# Binding a hydrophobic patch and its polar rim on RimM

This site on the ribosome maturation factor RimM, from Flavobacteriales, poses a problem of mixed chemistry. Leucines, prolines and aromatic rings offer a greasy surface to bury, while the loops and strands around them present charges and backbone groups that need either water or a hydrogen-bonding partner. A 69-residue helical minibinder has to accommodate both. Nothing here is measured in the lab: every structure and every effect comes from computational prediction.

Target sequence: MHLKDQSYIGKIVKLHGYKGGVSLYMDVSNPSAYAHLKSIFIELDGIFTPFFIKSFKLKNKGFVALHFEGVDTEANAKTLIDKKVYIASSELQVVDETRFLGHELIGYKVLDQQKGALGMLVEVLEQKGNPLFVVDHNGSEILLPVFEGLLISIDAPKKEMLINAPEGLVDLYLK

Starting binder: MSELEELLEKLLEVVKNLAEIFDIDNEEAIEMVEEDFEQYQEAPEGGRESLQQALKDLLKKVLRMFQQQ

Structure prediction before any mutation:
Amino acid sequence: MHLKDQSYIGKIVKLHGYKGGVSLYMDVSNPSAYAHLKSIFIELDGIFTPFFIKSFKLKNKGFVALHFEGVDTEANAKTLIDKKVYIASSELQVVDETRFLGHELIGYKVLDQQKGALGMLVEVLEQKGNPLFVVDHNGSEILLPVFEGLLISIDAPKKEMLINAPEGLVDLYLK
Amino acid sequence: MSELEELLEKLLEVVKNLAEIFDIDNEEAIEMVEEDFEQYQEAPEGGRESLQQALKDLLKKVLRMFQQQ
Repeated sequence: MHLKDQSYIGKIVKLHGYKGGVSLYMDVSNPSAYAHLKSIFIELDGIFTPFFIKSFKLKNKGFVALHFEGVDTEANAKTLIDKKVYIASSELQVVDETRFLGHELIGYKVLDQQKGALGMLVEVLEQKGNPLFVVDHNGSEILLPVFEGLLISIDAPKKEMLINAPEGLVDLYLK
Repeated sequence: MSELEELLEKLLEVVKNLAEIFDIDNEEAIEMVEEDFEQYQEAPEGGRESLQQALKDLLKKVLRMFQQQ
């Protein structure tokens, strides 16, 4: 379930080699899940410009070396440094989709399938690994791990989101 | 079984459910929970947090452990 056609996945941080390669930091749970992508979008002056991938090589700690068709020199690659990278939202892995969508759902009422109304989504805690949703429950916080299956549906007109929290977790916060 | 022991059992069950969801080993998280629980029981009543606050802080530690996996 997506609110936008393109989804942010990371940022180009530096050159890679001398023949137009770049190093992408992928802000996703598992960069290898994206190794089969044929193209990405780079935001250039507010416009999503497609770039076709010639090679995709995993590095350590979330970095990926990329070469693009038509980007064969350091000078051309240098123009891409510090630019944000996006993919079609339909190609986003579910855990990443839920994490990124969570930022757009801040302010929504959170409803749990088992426990009903929990409160309002006020924050997405971004750290390496699986992020957390922070729900304001009457001035206290409920922390929910982000995983495939947490978010069930969204009612944008009502600003409501339906979730399936891990069994027993919400009970610990409520009593 | 005491109210505190029942809470510990519920917390450990949640830790096991989280480990299954994330497909990771739960041994370190269980040990941390058990150690923090013992320290809470041994602390002077006049100088310790409420049980609910201690539980919430411990849950935050647990979730951060699974977040790092």

Binder helices 1 and 3 lie across the site. Residues numbered 125 and above belong to the target, and lower numbers belong to the binder unless marked otherwise. Each trial is made on, and compared with, the best design so far, called the incumbent.

## Helix 2 and the middle of helix 1

Trial 1 is E27D, at a helix 2 position with no steady target contact. If you make this mutation, predicted binding stays put, and the starting design remains the incumbent. The aspartate also makes no steady contact, so shortening the side chain while keeping its charge probably changes little for the target.

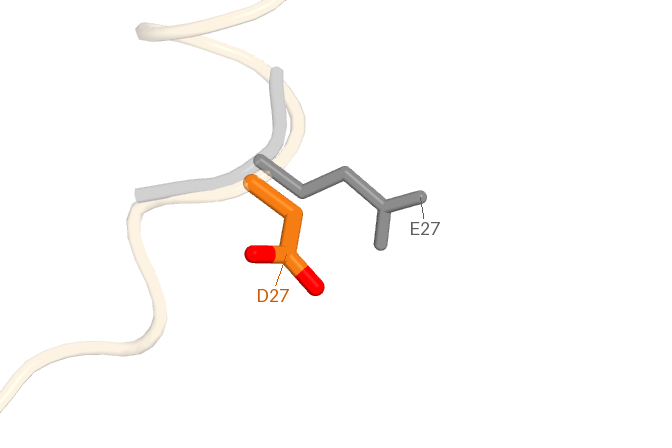
E27D, with no target residue near enough to draw; close-ups show the old side chain in gray, the new one in orange and target residues in blue. Dashes in these pictures mark polar contacts in a single prediction; some don't hold up in repeat predictions, and the text doesn't count them.

Trial 2 is V14I, where the helix 1 valine rests against G168, L169 and L172. The binder bearing V14I is predicted to engage the target less tightly than the incumbent does. Isoleucine touches the same residues, so the contacts alone do not explain the loss. Possibly the fit is already close and leaves no room for another carbon.

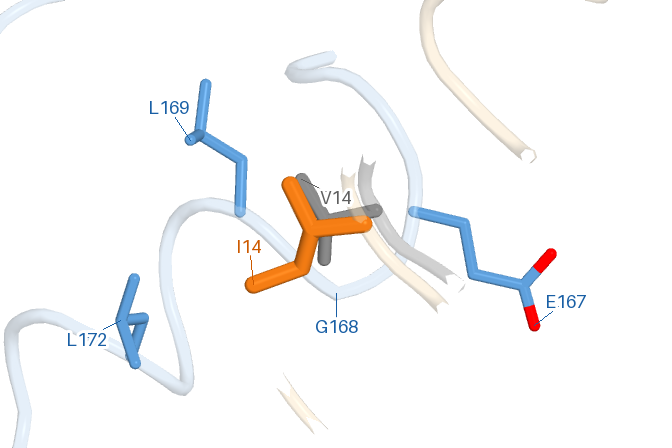
V14I beside target E167, G168, L169 and L172.

## Along helix 3

Trial 3 is Q67A, near the end of helix 3. The glutamine hydrogen-bonds to the backbone of L125 and N130 and lies against Q127, N130, P131 and L132, while its own backbone bonds to that of N130. In terms of predicted binding, Q67A is an improvement, and it becomes the incumbent.

Alanine nestles against Q127 and L132 and makes backbone bonds with both G129 and N130. Farther along the helix, K56 and K60 gain hydrogen bonds to the backbone of Y173 and E141, respectively. N17 loses its bond to E167, L55 leaves L172, and L63 leaves L132. The smaller side chain may let the whole helix seat better, outweighing the lost contacts.

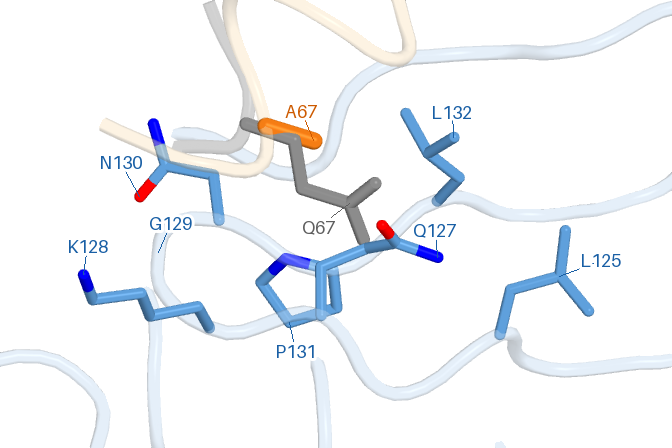
Q67A beside target L125, Q127 through P131, and L132.

Trial 4 is L59I, at a leucine that packs against L169, L172 and Y173. If you make L59I, binding is expected to hold level, so the incumbent stays. Isoleucine keeps these partners, although F22 loses contact with F147. A branched hydrophobe of the same volume appears to serve equally well.

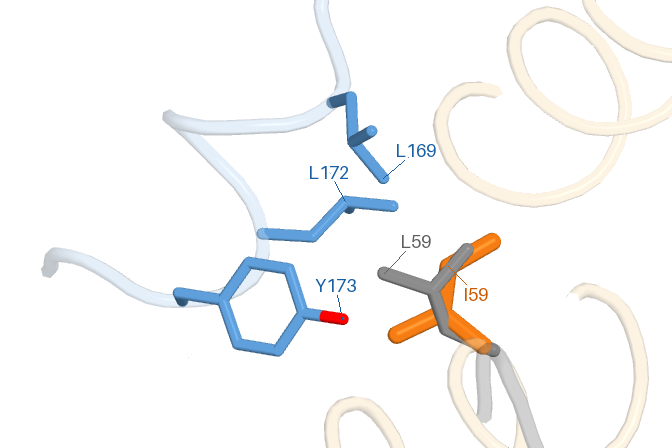
L59I against target L169, L172 and Y173.

## The edge and center of the hydrophobic patch

Trial 5 is K10Y, at a helix 1 lysine that only grazes L172. The binder bearing K10Y is predicted to hold the target less tightly than the incumbent does. Yet tyrosine hydrogen-bonds to D171 and packs against D171, L172 and K175. These added contacts do not account for the decline, though giving up a flexible, positive side chain near an aspartate might.

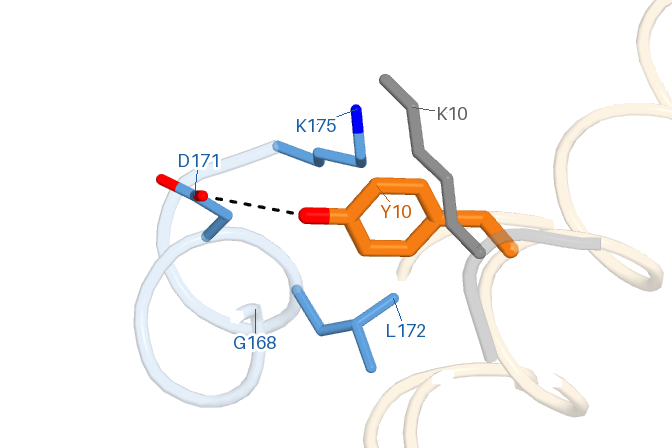
K10Y near target G168, D171, L172 and K175.

Trial 6 is L63Y, where the helix 3 leucine sits on L143 and P145. For predicted binding, this is a large step backward. Tyrosine packs against L132 and P145 and hydrogen-bonds to the L143 backbone. The N17 and L55 contacts return and K56 forms a salt bridge with E141, but K56 and K60 lose their bonds to the target backbone. The larger ring probably pushes helix 3 out of its preferred seat.

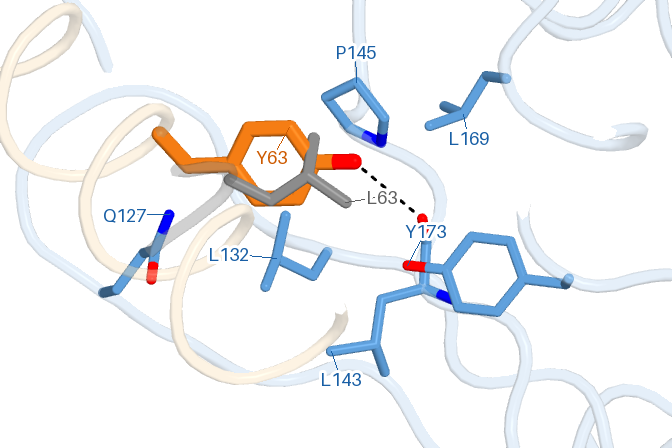
L63Y among target Q127, L132, L143, P145, L169 and Y173.

Trial 7, K10R, returns to the lysine that brushes L172. If you make this mutation, predicted binding barely moves, and the incumbent is retained. Arginine lies more fully against L172, to no evident benefit. Taken with K10Y, this suggests that a flexible cation suits this edge and that extra contact earns little.

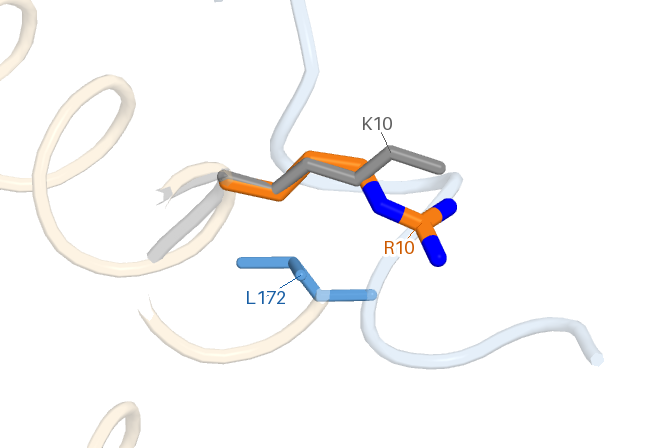
K10R next to target L172.

Trial 8 is L59M, again at the leucine on L169, L172 and Y173. The binder bearing L59M is predicted to engage the target far less tightly than the incumbent does. Methionine reaches the same residues, but K56 and K60 lose their bonds to the target backbone. Since isoleucine is tolerated, hydrophobicity alone seems insufficient: a compact, branched shape may brace the helix better than a long, flexible one.

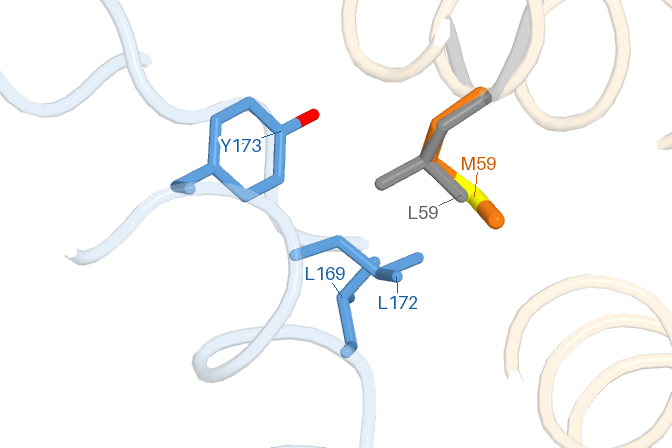
L59M against target L169, L172 and Y173.

## The C-terminal tip and helix 1

Trial 9 is Q68F, at the tip of helix 3, where glutamine hydrogen-bonds to Q127. In terms of predicted binding, it is a step backward. That bond gives way to one between the F68 and K128 backbones, and K10 comes close to the like-charged K175. An aromatic ring is plausibly a poor match for this polar loop, and the charge repulsion may add to the cost.

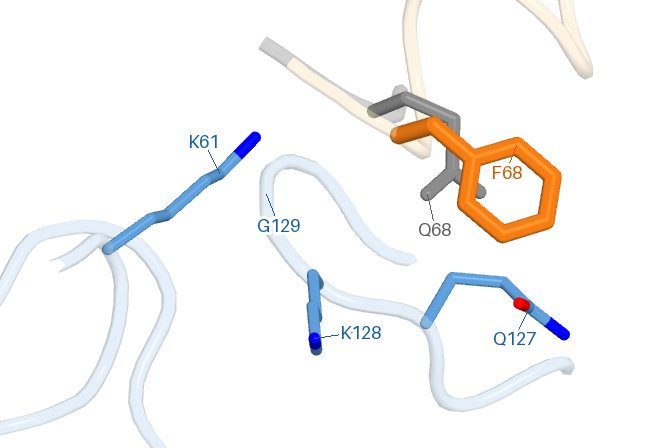
Q68F near target K61, Q127, K128 and G129.

Trial 10 is L11S, at a helix 1 leucine with only glancing contact to L172. If you make L11S, predicted binding drops sharply. Serine likewise just skims L172, but the wider interface shifts. K56 and K60 lose their bonds to the target backbone, A67 leaves Q127, and the earlier N17, L55 and L63 contacts reappear. L11 probably supports the binder's own core, which a small polar residue would do poorly.

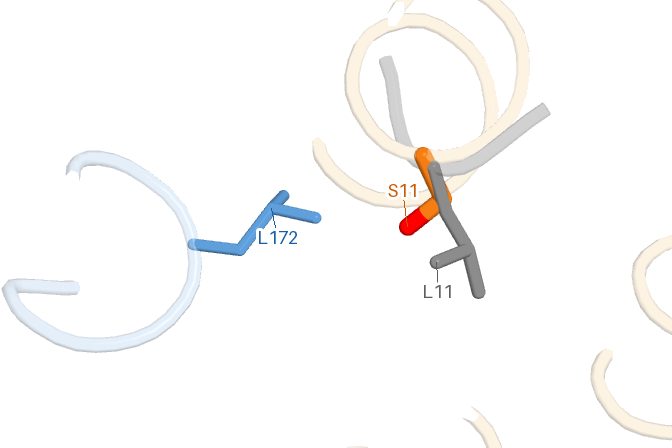
L11S near target L172.

Trial 11 is F22L, where the helix 1 phenylalanine packs against N130, P145 and F147. The binder bearing F22L is predicted to engage the target more tightly, and it becomes the incumbent, carrying Q67A+F22L. Leucine retains only the N130 contact, while A67 trades its backbone bond with N130 for packing against it. Lost contacts do not explain a gain, but the smaller side chain may relieve crowding beside this loop.

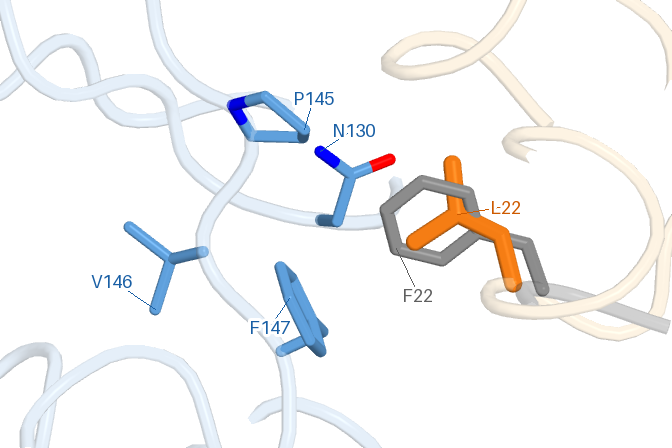
F22L beside target N130, P145, V146 and F147.

Trial 12, Q68S, revisits the glutamine bonded to Q127. For predicted binding, it is neither a gain nor a loss, and the incumbent stands. Serine lacks the bond and only brushes K128 and G129. The bond therefore looks dispensable, which suggests that the Q68F penalty owes more to the ring's bulk or greasiness.

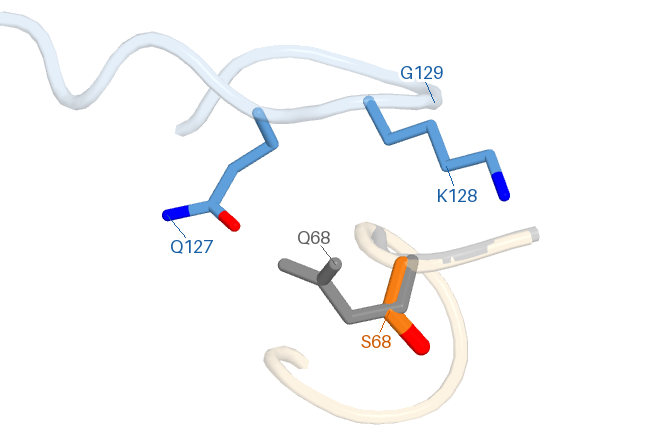
Q68S near target Q127, K128 and G129.

## Helix 1 and the loop that follows it

Trial 13 is L18F, at a leucine resting on P166. If you make this mutation, predicted binding falls steeply. The model cannot place the binder with confidence, so there are no new contacts to interpret. A ring too large for this space is a reasonable but unconfirmed explanation.

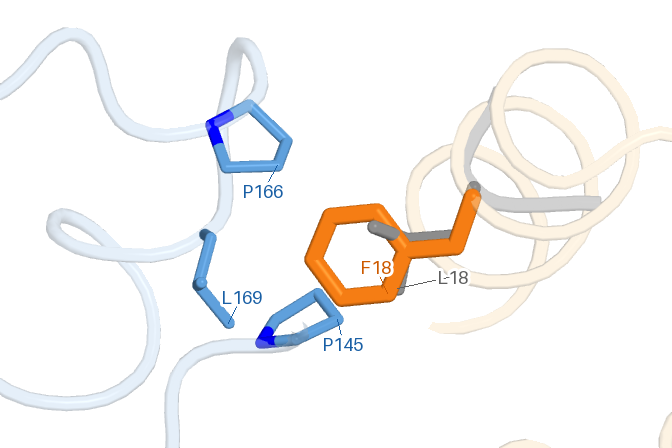
L18F near target P145, P166 and L169.

Trial 14 is K16R, at a helix 1 position with no lasting target contact. The binder bearing K16R is expected to engage the target about as tightly as the incumbent, which stays. Arginine finds no steady partner either, as might be expected of a charge-preserving swap off the binding face.

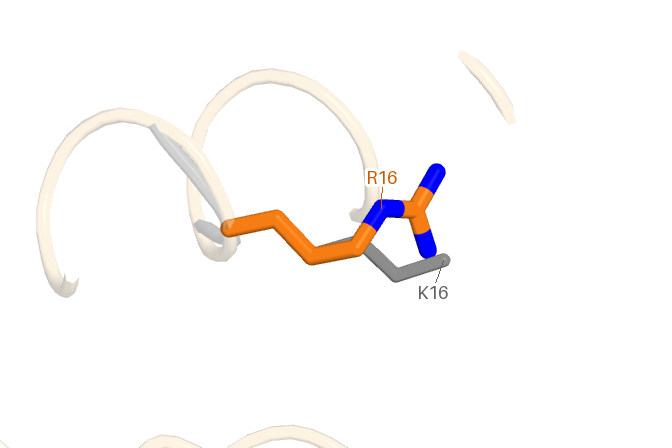
K16R, with no target residue close enough to show.

Trial 15 is L22A, at the leucine that touches N130. In terms of predicted binding, it is a large step backward. Alanine has no steady target contact. A67 regains its backbone bond with N130, but K56 and K60 lose theirs to the target, and K60 leaves Y173. Position 22 seems to have a preferred size, with phenylalanine too bulky and alanine too small to support the interface.

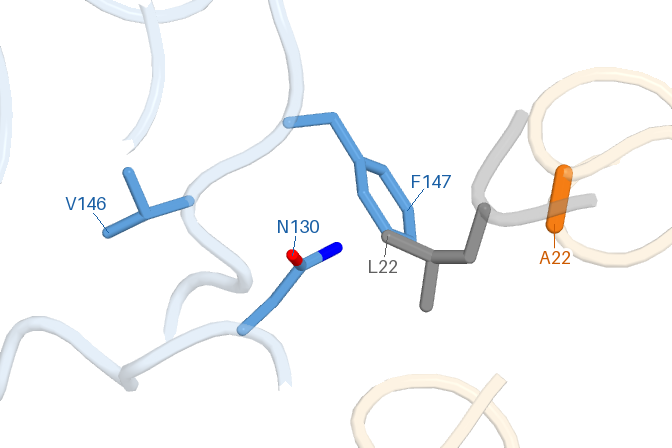
L22A beside target N130, V146 and F147.

Trial 16 is I24V, at a loop residue with no steady target contact. If you make I24V, predicted binding stays about level, and the incumbent is unchanged. Valine also stays clear of the target, while L18 picks up L169 and L22 picks up P145. The binder appears to absorb the lost carbon through minor repacking.

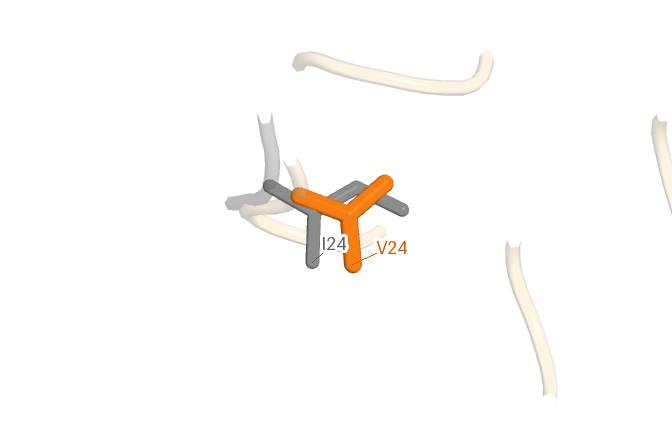
I24V, with no target residue within drawing range.

## The assembled interface

The best design overall is Q67A+F22L. Its interface is modelled with confidence, and its predicted binding is far better than that of the starting design.

Final binder: MSELEELLEKLLEVVKNLAEILDIDNEEAIEMVEEDFEQYQEAPEGGRESLQQALKDLLKKVLRMFAQQ

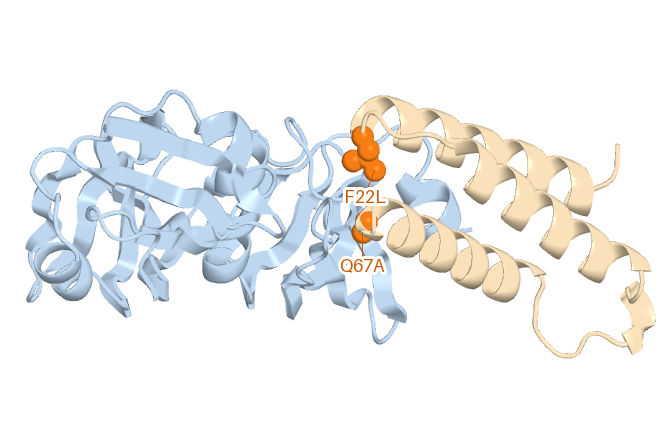
The final complex, with the target in pale blue, the binder in pale orange and the side chains that differ from the start as orange spheres.

## What RimM wants from a binder

The predictions favor compact aliphatic side chains over the hydrophobic patch: valine at 14 against G168, L169 and L172; leucine at 18 on P166; leucine or isoleucine at 59 against L169, L172 and Y173; and leucine at 63 on L143 and P145. I21 also covers F147 and P166 but is untested. Beside the loop containing N130, they favor leucine at 22 and alanine at 67. Leucine at 11 is worth keeping, probably for the binder's own packing.

At the rim, the predictions favor lysine or arginine at 10 and a polar residue at 68. K56 and K60 hydrogen-bond to the target backbone, and K60 also forms a salt bridge with E141. Neither lysine is mutated, but their backbone bonds vanish in every large loss with interpretable contacts, making them a useful sign of good seating. Conservative swaps at 16, 24 and 27 matter little.

The predictions disfavor aromatic rings at 10, 18, 22, 63 and 68, isoleucine at 14, methionine at 59, serine at 11 and alanine at 22. On this surface they reward a well-matched size and shape more than additional contacts.